# Ranking nanobody variants against a UPF0102 protein

The target was CMK05_11400, a UPF0102 family protein from Hyphomonadaceae bacteria. The site combined a glutamate-bearing helix, a nearby strand and the C-terminal loop.

Target sequence: MPRGARQKAEAAGRFAEHYAEFILFLKGYRTLGRREKLPSGELDLVCRKGDLIVIVEVKKRKTFELGAEAVPASSWQRIGRAADLYLARGSGQYYNSDRRYDLFIVLPGLRFCHIHDAWRPDFPLTHG

Starting binder, a 120-residue nanobody: QVQLQESGGGLVQPGGSLRLSCAASGFTFRRANMYWVRQAPEKGLEWVSTITLLGGLINYKDSVKGRFTVSRDNAKNTLYLQMNSLKPEDAAQYYCAARKLGLDDSTDYRGQGTQVTVSS

The predicted pose of the binder on its target:
């Protein structure tokens, strides 16, 4: 990827994350962390809504379906492990809180889709 | 009413082939990641294959890779599993499962299953 194209893609990704955080704030979420780098992976946004911890992966795509397909299961698994590490450090006050893994898709024209519970660690599979 | 109806199971000899189908209704099929899982007697559920909404990402359990092929036809709301070179270890109840992604929530569905028996 040419250097200029990479810089544009990185800026678009940072903008998409800021946009998602703003919309989530208006929806009553509070940001606990952003762009958190952990040994197992990176978390785009870590939010709280009441007692619920919400790990939000942000994608900018032309359609809902392309956005929903942008996060493979292996990436969600790394996100889940990163969330464990993130919530375990510091005071650990949120480590045992209920969690939800959401996908926020930024669409053309500053439209969005906020998919609640886009991934569950135990579905379809965990031995039951 | 949501339905996932599997079909195409049966009895085959080792090395044989079967094609499973899963007809979906009552939800937006093209908005769901689709899965095949299986359960042998006295064992837990075992993941077999995943295919995403557009078919862009496909994964298989290592023991079936190269023998099984998952596909989907979004125009017919149908998921398929082509099973070749069947082994006795593949004998199980096979279930179609879906995770429909929605703007308000995601919803999980699983069918009633179809039996695959492999006997010499």
């Amino acid at each position: 990827m040419p250097r200029g194209a990479r810089q544009k893609a990185e800026a678009a990704g940072r903008f998409a994350e800021h946009y998602a955080e703003f919309i989530l704030f208006l929806k009553g979420y509070r940001t606990l962390g952003r762009r958190e780098k952990l040994p197992s992976g990176e978390l785009d946004l870590v939010c709280r809504k009441g007692d619920l911890i919400v790990i939000v992966e942000v994608k900018k795509r032309k359609t809902f379906e392309l956005g929903a397909e942008a996060v493979p299961a292996s990436s969600w698994q790394r996100i889940g492990r990163a969330a464990d590490l993130y919530l375990a450090r510091g005071s650990g006050q949120y480590y045992n809180s209920d969690r939800r893994y959401d996908l926020f898709i930024v669409l053309p024209g500053l439209r969005f889709c906020h998919i609640h519970d886009a991934w569950r660690p135990d579905f379809p599979l965990t031995h039951g | 009413q949501v339905q996932l109806q599997e079909s195409g199971g049966g009895l085959v000899q080792p090395g044989g082939s079967l094609r499973l189908s899963c007809a979906a209704s009552g939800f937006t099929f093209r908005r769901a990641n689709m899965y095949w899982v299986r359960q042998a007697p006295e064992k837990g559920l075992e993941w077999v294959s995943t295919i995403t909404l557009l078919g862009g990402l496909i994964n298989y359990k290592d023991s079936v890779k190269g023998r099984f092929t998952v596909s989907r036809d979004n125009a017919k709301n149908t998921l398929y599993l082509q099973m070749n070179s069947l082994k006795p270890e593949d004998a199980a109840q096979y279930y179609c499962a879906a995770r429909k992604l929605g703007l308000d929530d995601s919803t999980d569905y699983r069918g009633q299953g179809t039996q695959v028996t492999v006997s010499s």

Numbering is sequential along each chain, not by an antibody scheme. Every structure and effect on binding here came from computation, not experiment.

In the starting model, the nanobody's first two binding loops, CDR1 and CDR2, met the target helix around F64, E65 and E69. CDR3 followed the strand into the loop, while framework residues covered target P124 and L125.

## Trial 1: L103→E + D105→G

Predicted affinity for this CDR3 pair was greatly improved, and both mutations were kept. Binder E103 retained leucine's contact with target C113 but lost F64, while position 105 still only grazed H116. Binder L54 gained packing against target L66, and binder D104 lost its backbone hydrogen bond to H116. These contacts do not explain the gain, though glycine may have eased the loop's fit.

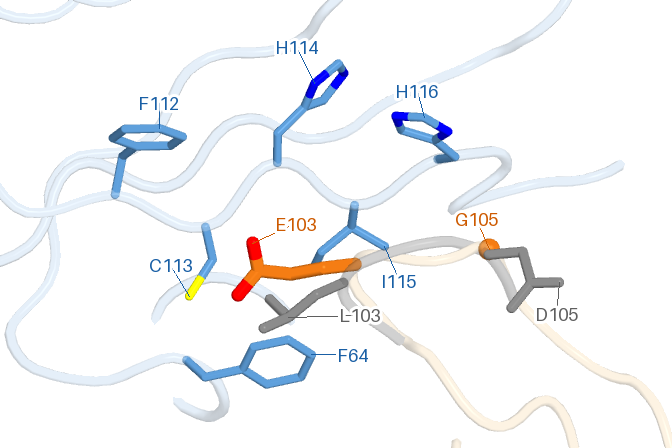
L103→E + D105→G near target F64, C113 and H116, with old side chains gray, new ones orange and target residues blue. Dashes in these pictures mark polar contacts in a single prediction; only those that persist from model to model count as bonds in the text.

## Trial 2: L54→W + R99→K

This variant was flagged as probably much looser than the best design so far. Binder L54 had rested against target E65, L66 and E69, and binder R99 against R120 and F123. No reliable pose emerged, so crowding of the helix by tryptophan is only a guess.

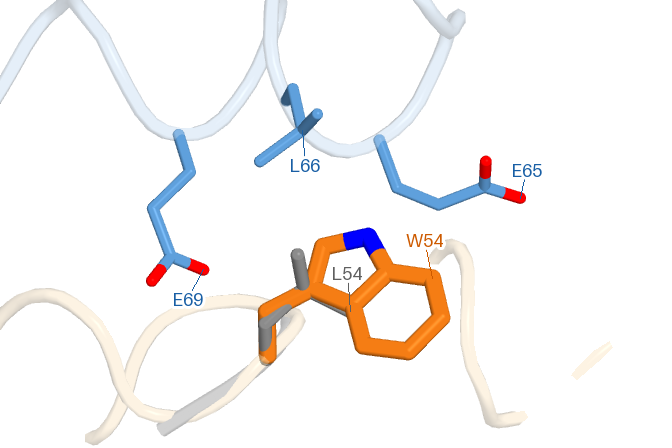
L54→W laid onto the earlier pose, beside target E65, L66 and E69.

## Trial 3: R31→V + T52→R

Checked in silico, this pair looked like a major downgrade. Binder R31 had formed a salt bridge with target E65, and binder T52 a hydrogen bond with E69. The variant could not be placed confidently, but valine cannot pair charges, and arginine may have been too long for threonine's spot.

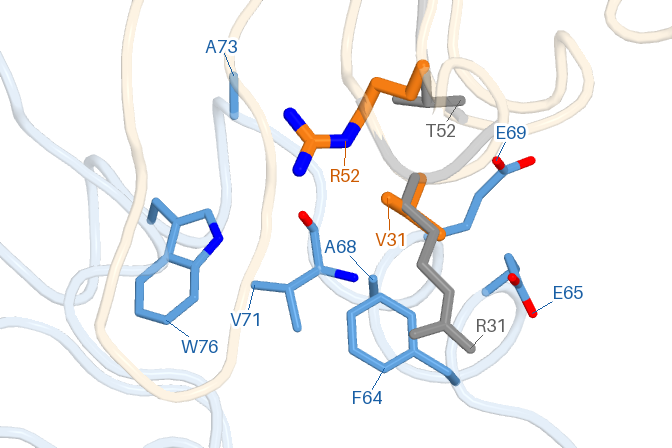
R31→V + T52→R laid onto the earlier pose, near target F64, E65 and E69.

## Trial 4: L101→E + E103→Y

Modelled affinity was severely compromised. Binder L101 had packed against target F64 and A118, and binder E103 against C113. Burying a charge in leucine's nonpolar niche may have been costly, although the new pose was too uncertain to tell.

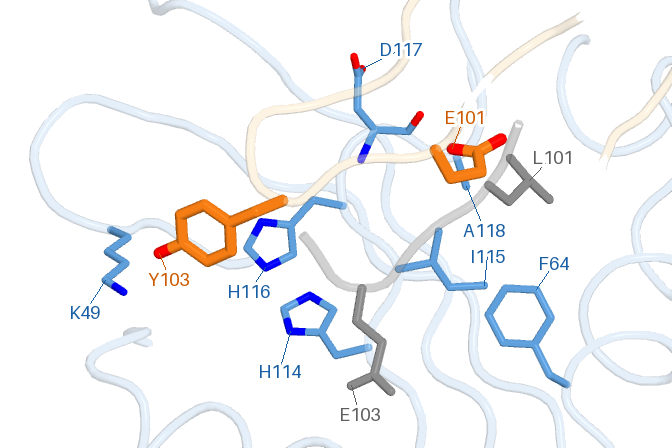
L101→E + E103→Y laid onto the earlier pose, near target F64, H116 and A118.

## Trial 5: R31→W + T52→H

The prediction flagged far looser binding than in the best design so far. Rings replaced the binder side chains that had bonded to target E65 and E69, and no dependable pose resulted. Lost charge pairing or added bulk could have been responsible.

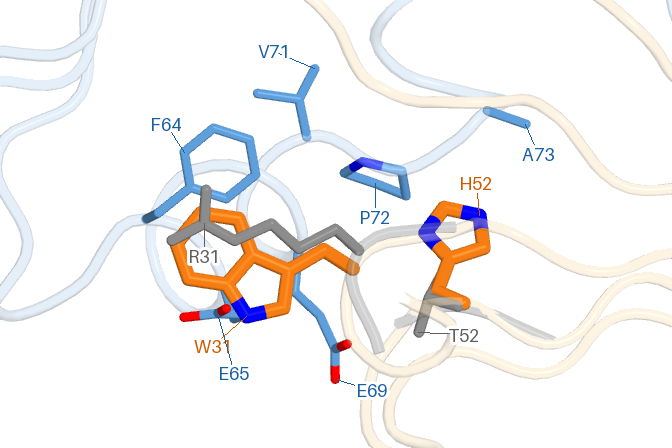
R31→W + T52→H laid onto the earlier pose, beside target F64, E65 and E69.

## Trial 6: T52→S + N59→Y

In silico, this pair looked like a wash, and it was not kept. Binder S52 preserved the hydrogen bond to target E69, as serine shares threonine's hydroxyl. Binder Y59 reached target A73, adding packing and a hydrogen bond where asparagine had made no steady contact. Among other shifts, binder Y35 lost target F123, so gains and losses may have cancelled.

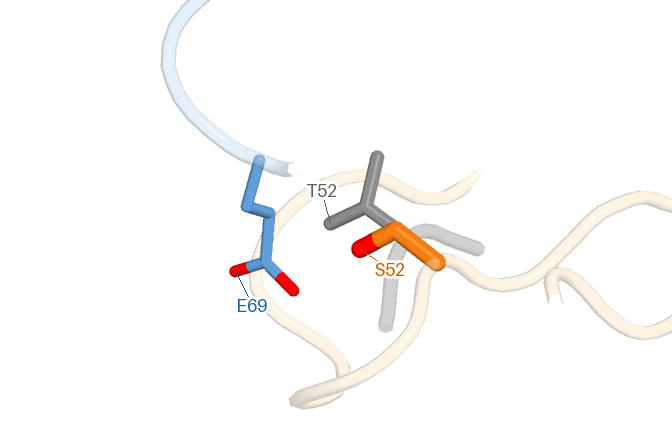
T52→S beside target E69.

## Trial 7: L53→W + D108→L

Computed affinity fell sharply. Binder L53 had fitted against target E65 and A68, while binder D108 had made a salt bridge with R120. The new arrangement was unresolved, but leucine cannot make that bridge, and tryptophan may have overfilled the space beside the helix.

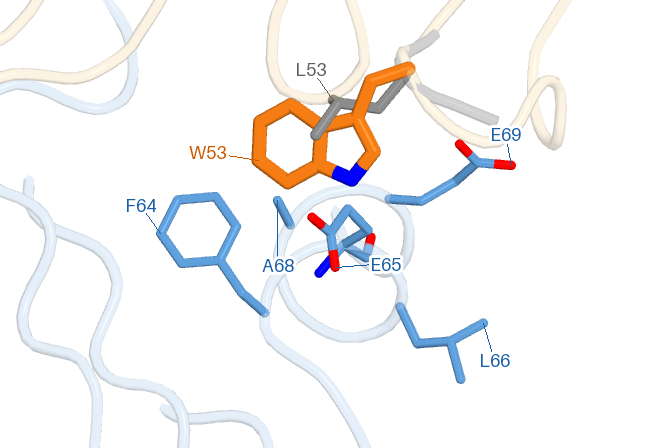
L53→W laid onto the earlier pose, near target E65, A68 and E69.

## Trial 8: R31→K + Y35→I

This pair was flagged as probably far looser than the best design so far. Binder K31 still touched target F64 but lost the E65 salt bridge despite its positive charge. Binder I35 only brushed the loop where tyrosine had packed against target F123 and P124. Arginine's reach and tyrosine's broad ring may both have mattered.

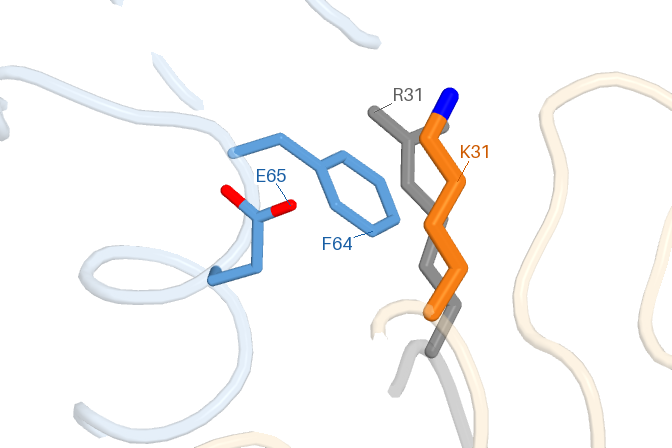
R31→K beside target F64 and E65.

## Trial 9: S106→M + D108→I

The computational check suggested a large downgrade. Binder M106 traded serine's hydrogen bonds to the backbone of target H116 and D117 for packing on D117 and R120. Binder I108 lost the R120 salt bridge and held no steady contact. The pose shifted and shed packing elsewhere, hinting that these polar links had helped position the nanobody.

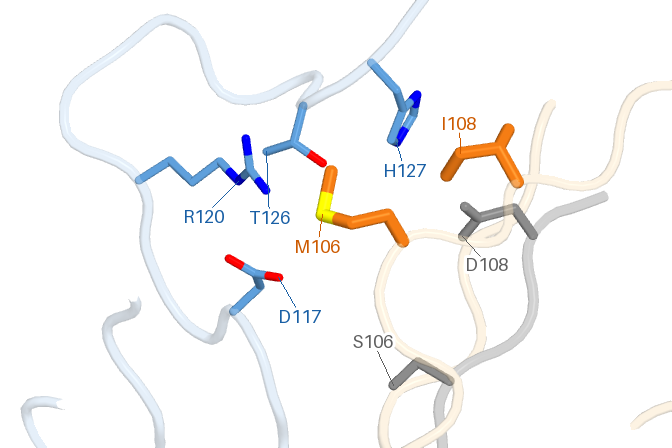
S106→M + D108→I near target D117 and R120, with the old binder laid onto the new pose.

## Trial 10: R30→I + L57→N

Predicted affinity improved, and both mutations were carried forward. Binder I30 packed against target E65 in place of a salt bridge, leaving binder R31 to pair with that charge. Binder N57 kept leucine's contact with target P72 and added hydrogen bonds to E69, including one to its backbone. Either change could have improved the fit along the helix.

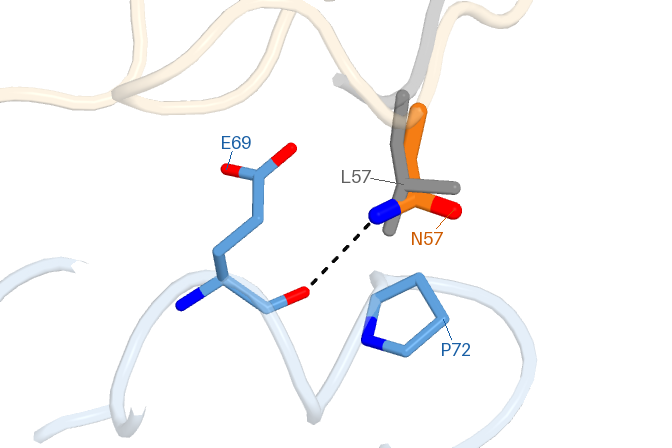
L57→N beside target E69 and P72.

## Trial 11: L53→V + L101→W

Binding was flagged as probably much looser than in the best design so far. Binder L53 had covered target E65 and A68, and binder L101 had met F64 and A118. Valine may have been too short or tryptophan too bulky, but there was no trustworthy pose to check.

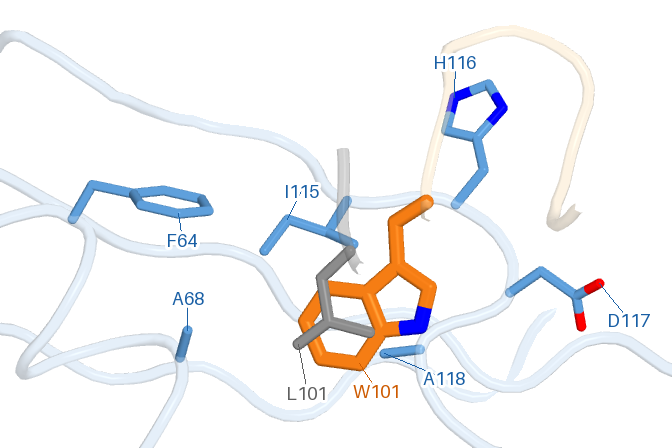
L101→W near target F64, I115 and A118.

## Trial 12: R31→L + G105→T

In silico, this looked like a steep downgrade. Binder L31 kept target F64 but lost E65, as did binder I30 and L53 lose their E65 packing. Binder T105, like glycine, hardly met target H116. New contacts with the target strand and loop apparently did not compensate for the reduced hold on the helix.

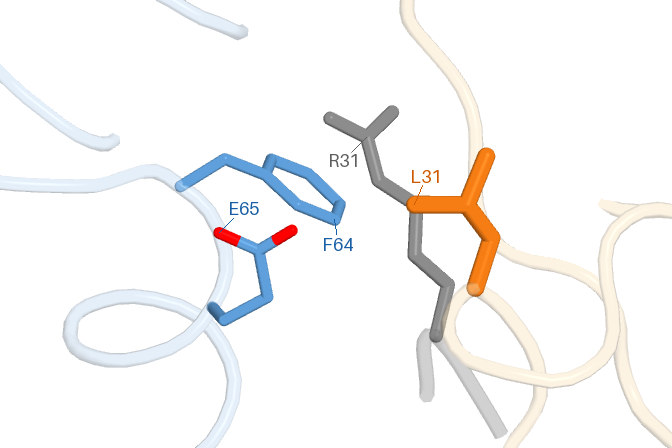
R31→L beside target F64 and E65.

## Trial 13: L53→Y + L54→Y

Expected affinity was heavily compromised. The two binder leucines had together covered target E65, L66, A68 and E69. Rigid tyrosine rings may have fitted that surface poorly, though the model settled on no clear pose.

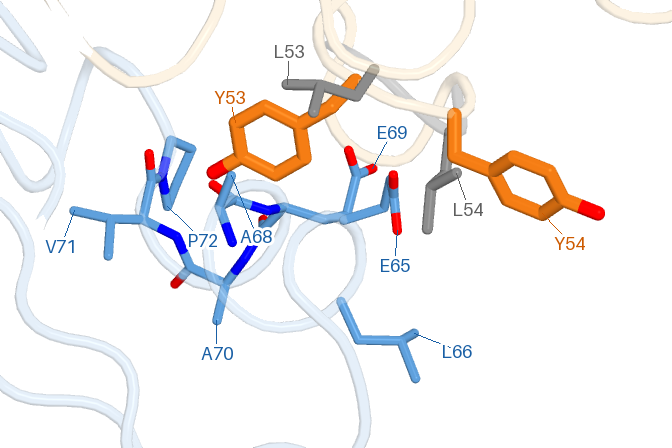
L53→Y + L54→Y laid onto the earlier pose, near target E65, L66, A68 and E69.

## Trial 14: T52→S + R99→F

This pair was flagged as probably tighter than the best design so far, and on that prediction both mutations were kept. Binder S52 maintained the hydrogen bond to target E69. Binder F99 kept arginine's contacts with target R120 and F123 and added A118 and W119, although binder S106 lost two hydrogen bonds. Removing a positive charge beside target R120 while broadening the packing is a plausible explanation, but neither mutation was tested alone.

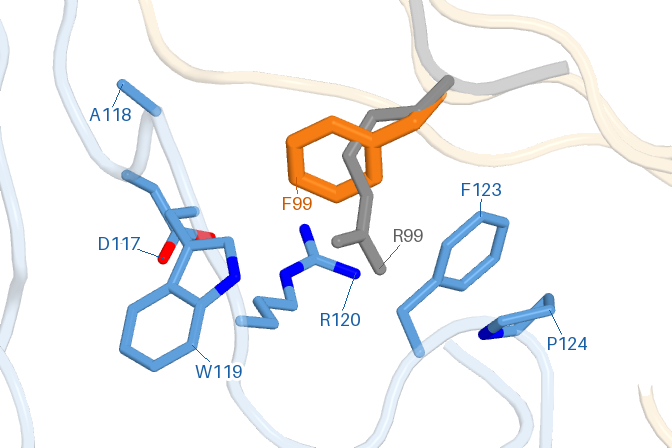
R99→F among target A118, W119, R120 and F123.

## Trial 15: R31→I + F99→R

Checked computationally, this pair looked like a severe downgrade. Binder I31 touched target F64 but lost the E65 salt bridge. Binder R99 packed only against target R120, bringing like charges together again. Losing an attraction and restoring a repulsion probably both contributed.

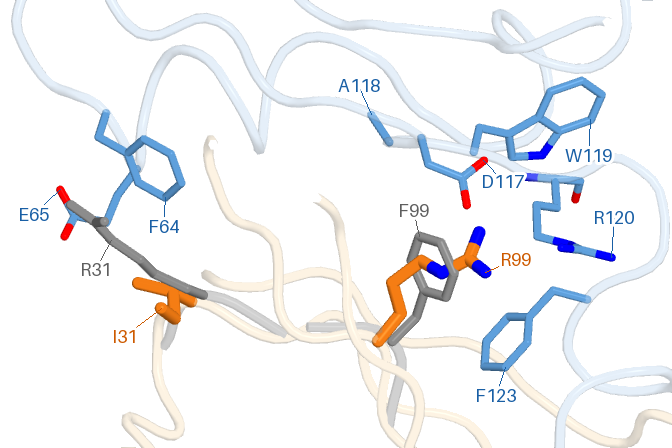
R31→I + F99→R near target F64, E65, W119 and R120.

## Trial 16: S52→N + F99→R

Predicted affinity was compromised, and neither mutation was kept. Binder N52 only skimmed target E69, losing serine's hydrogen bond. Binder R99 gave up target A118 and W119 and placed its charge near R120. Either change could account for the decline.

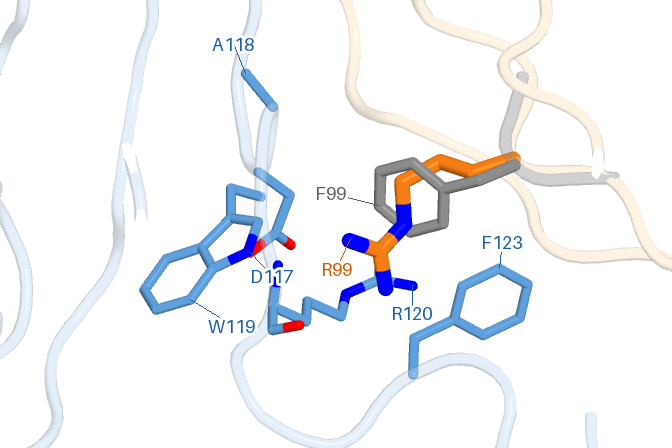
F99→R among target A118, W119, R120 and F123.

## The best design and what the target favors

The trial 14 design ranked highest, far above the start, with a confidently predicted interface. It carried R30→I + T52→S + L57→N + R99→F + L103→E + D105→G.

Final sequence: QVQLQESGGGLVQPGGSLRLSCAASGFTFIRANMYWVRQAPEKGLEWVSTISLLGGNINYKDSVKGRFTVSRDNAKNTLYLQMNSLKPEDAAQYYCAAFKLGEDGSTDYRGQGTQVTVSS

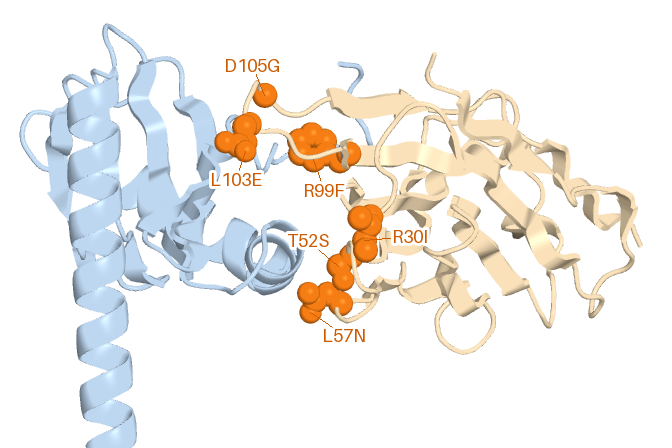
The final complex, with the target pale blue, the binder pale orange and side chains that differ from the start as orange spheres.

Because mutations came in pairs, preferences at single positions are inferences. Along the target helix, the predictions favor arginine at binder position 31, pairing with target E65 while packing on F64. Every variant that replaced it, even with lysine, ranked far lower. In CDR2 they favor leucines at 53 and 54, with serine or threonine at 52 and asparagine at 57 hydrogen bonding to target E69.

Along the target strand and loop, they favor aromatic side chains at binder positions 35 and 99, leucine at 101, serine at 106 to bond with the target backbone, and aspartate at 108 to pair with target R120. Binder E103 and G105 are favored together, for unclear reasons.

The changes to avoid, by these predictions, are bulky rings at binder positions 52 to 54 or 101, a negative charge at 101, nonpolar replacements at 106 and 108, and a positive charge at 99 facing target R120.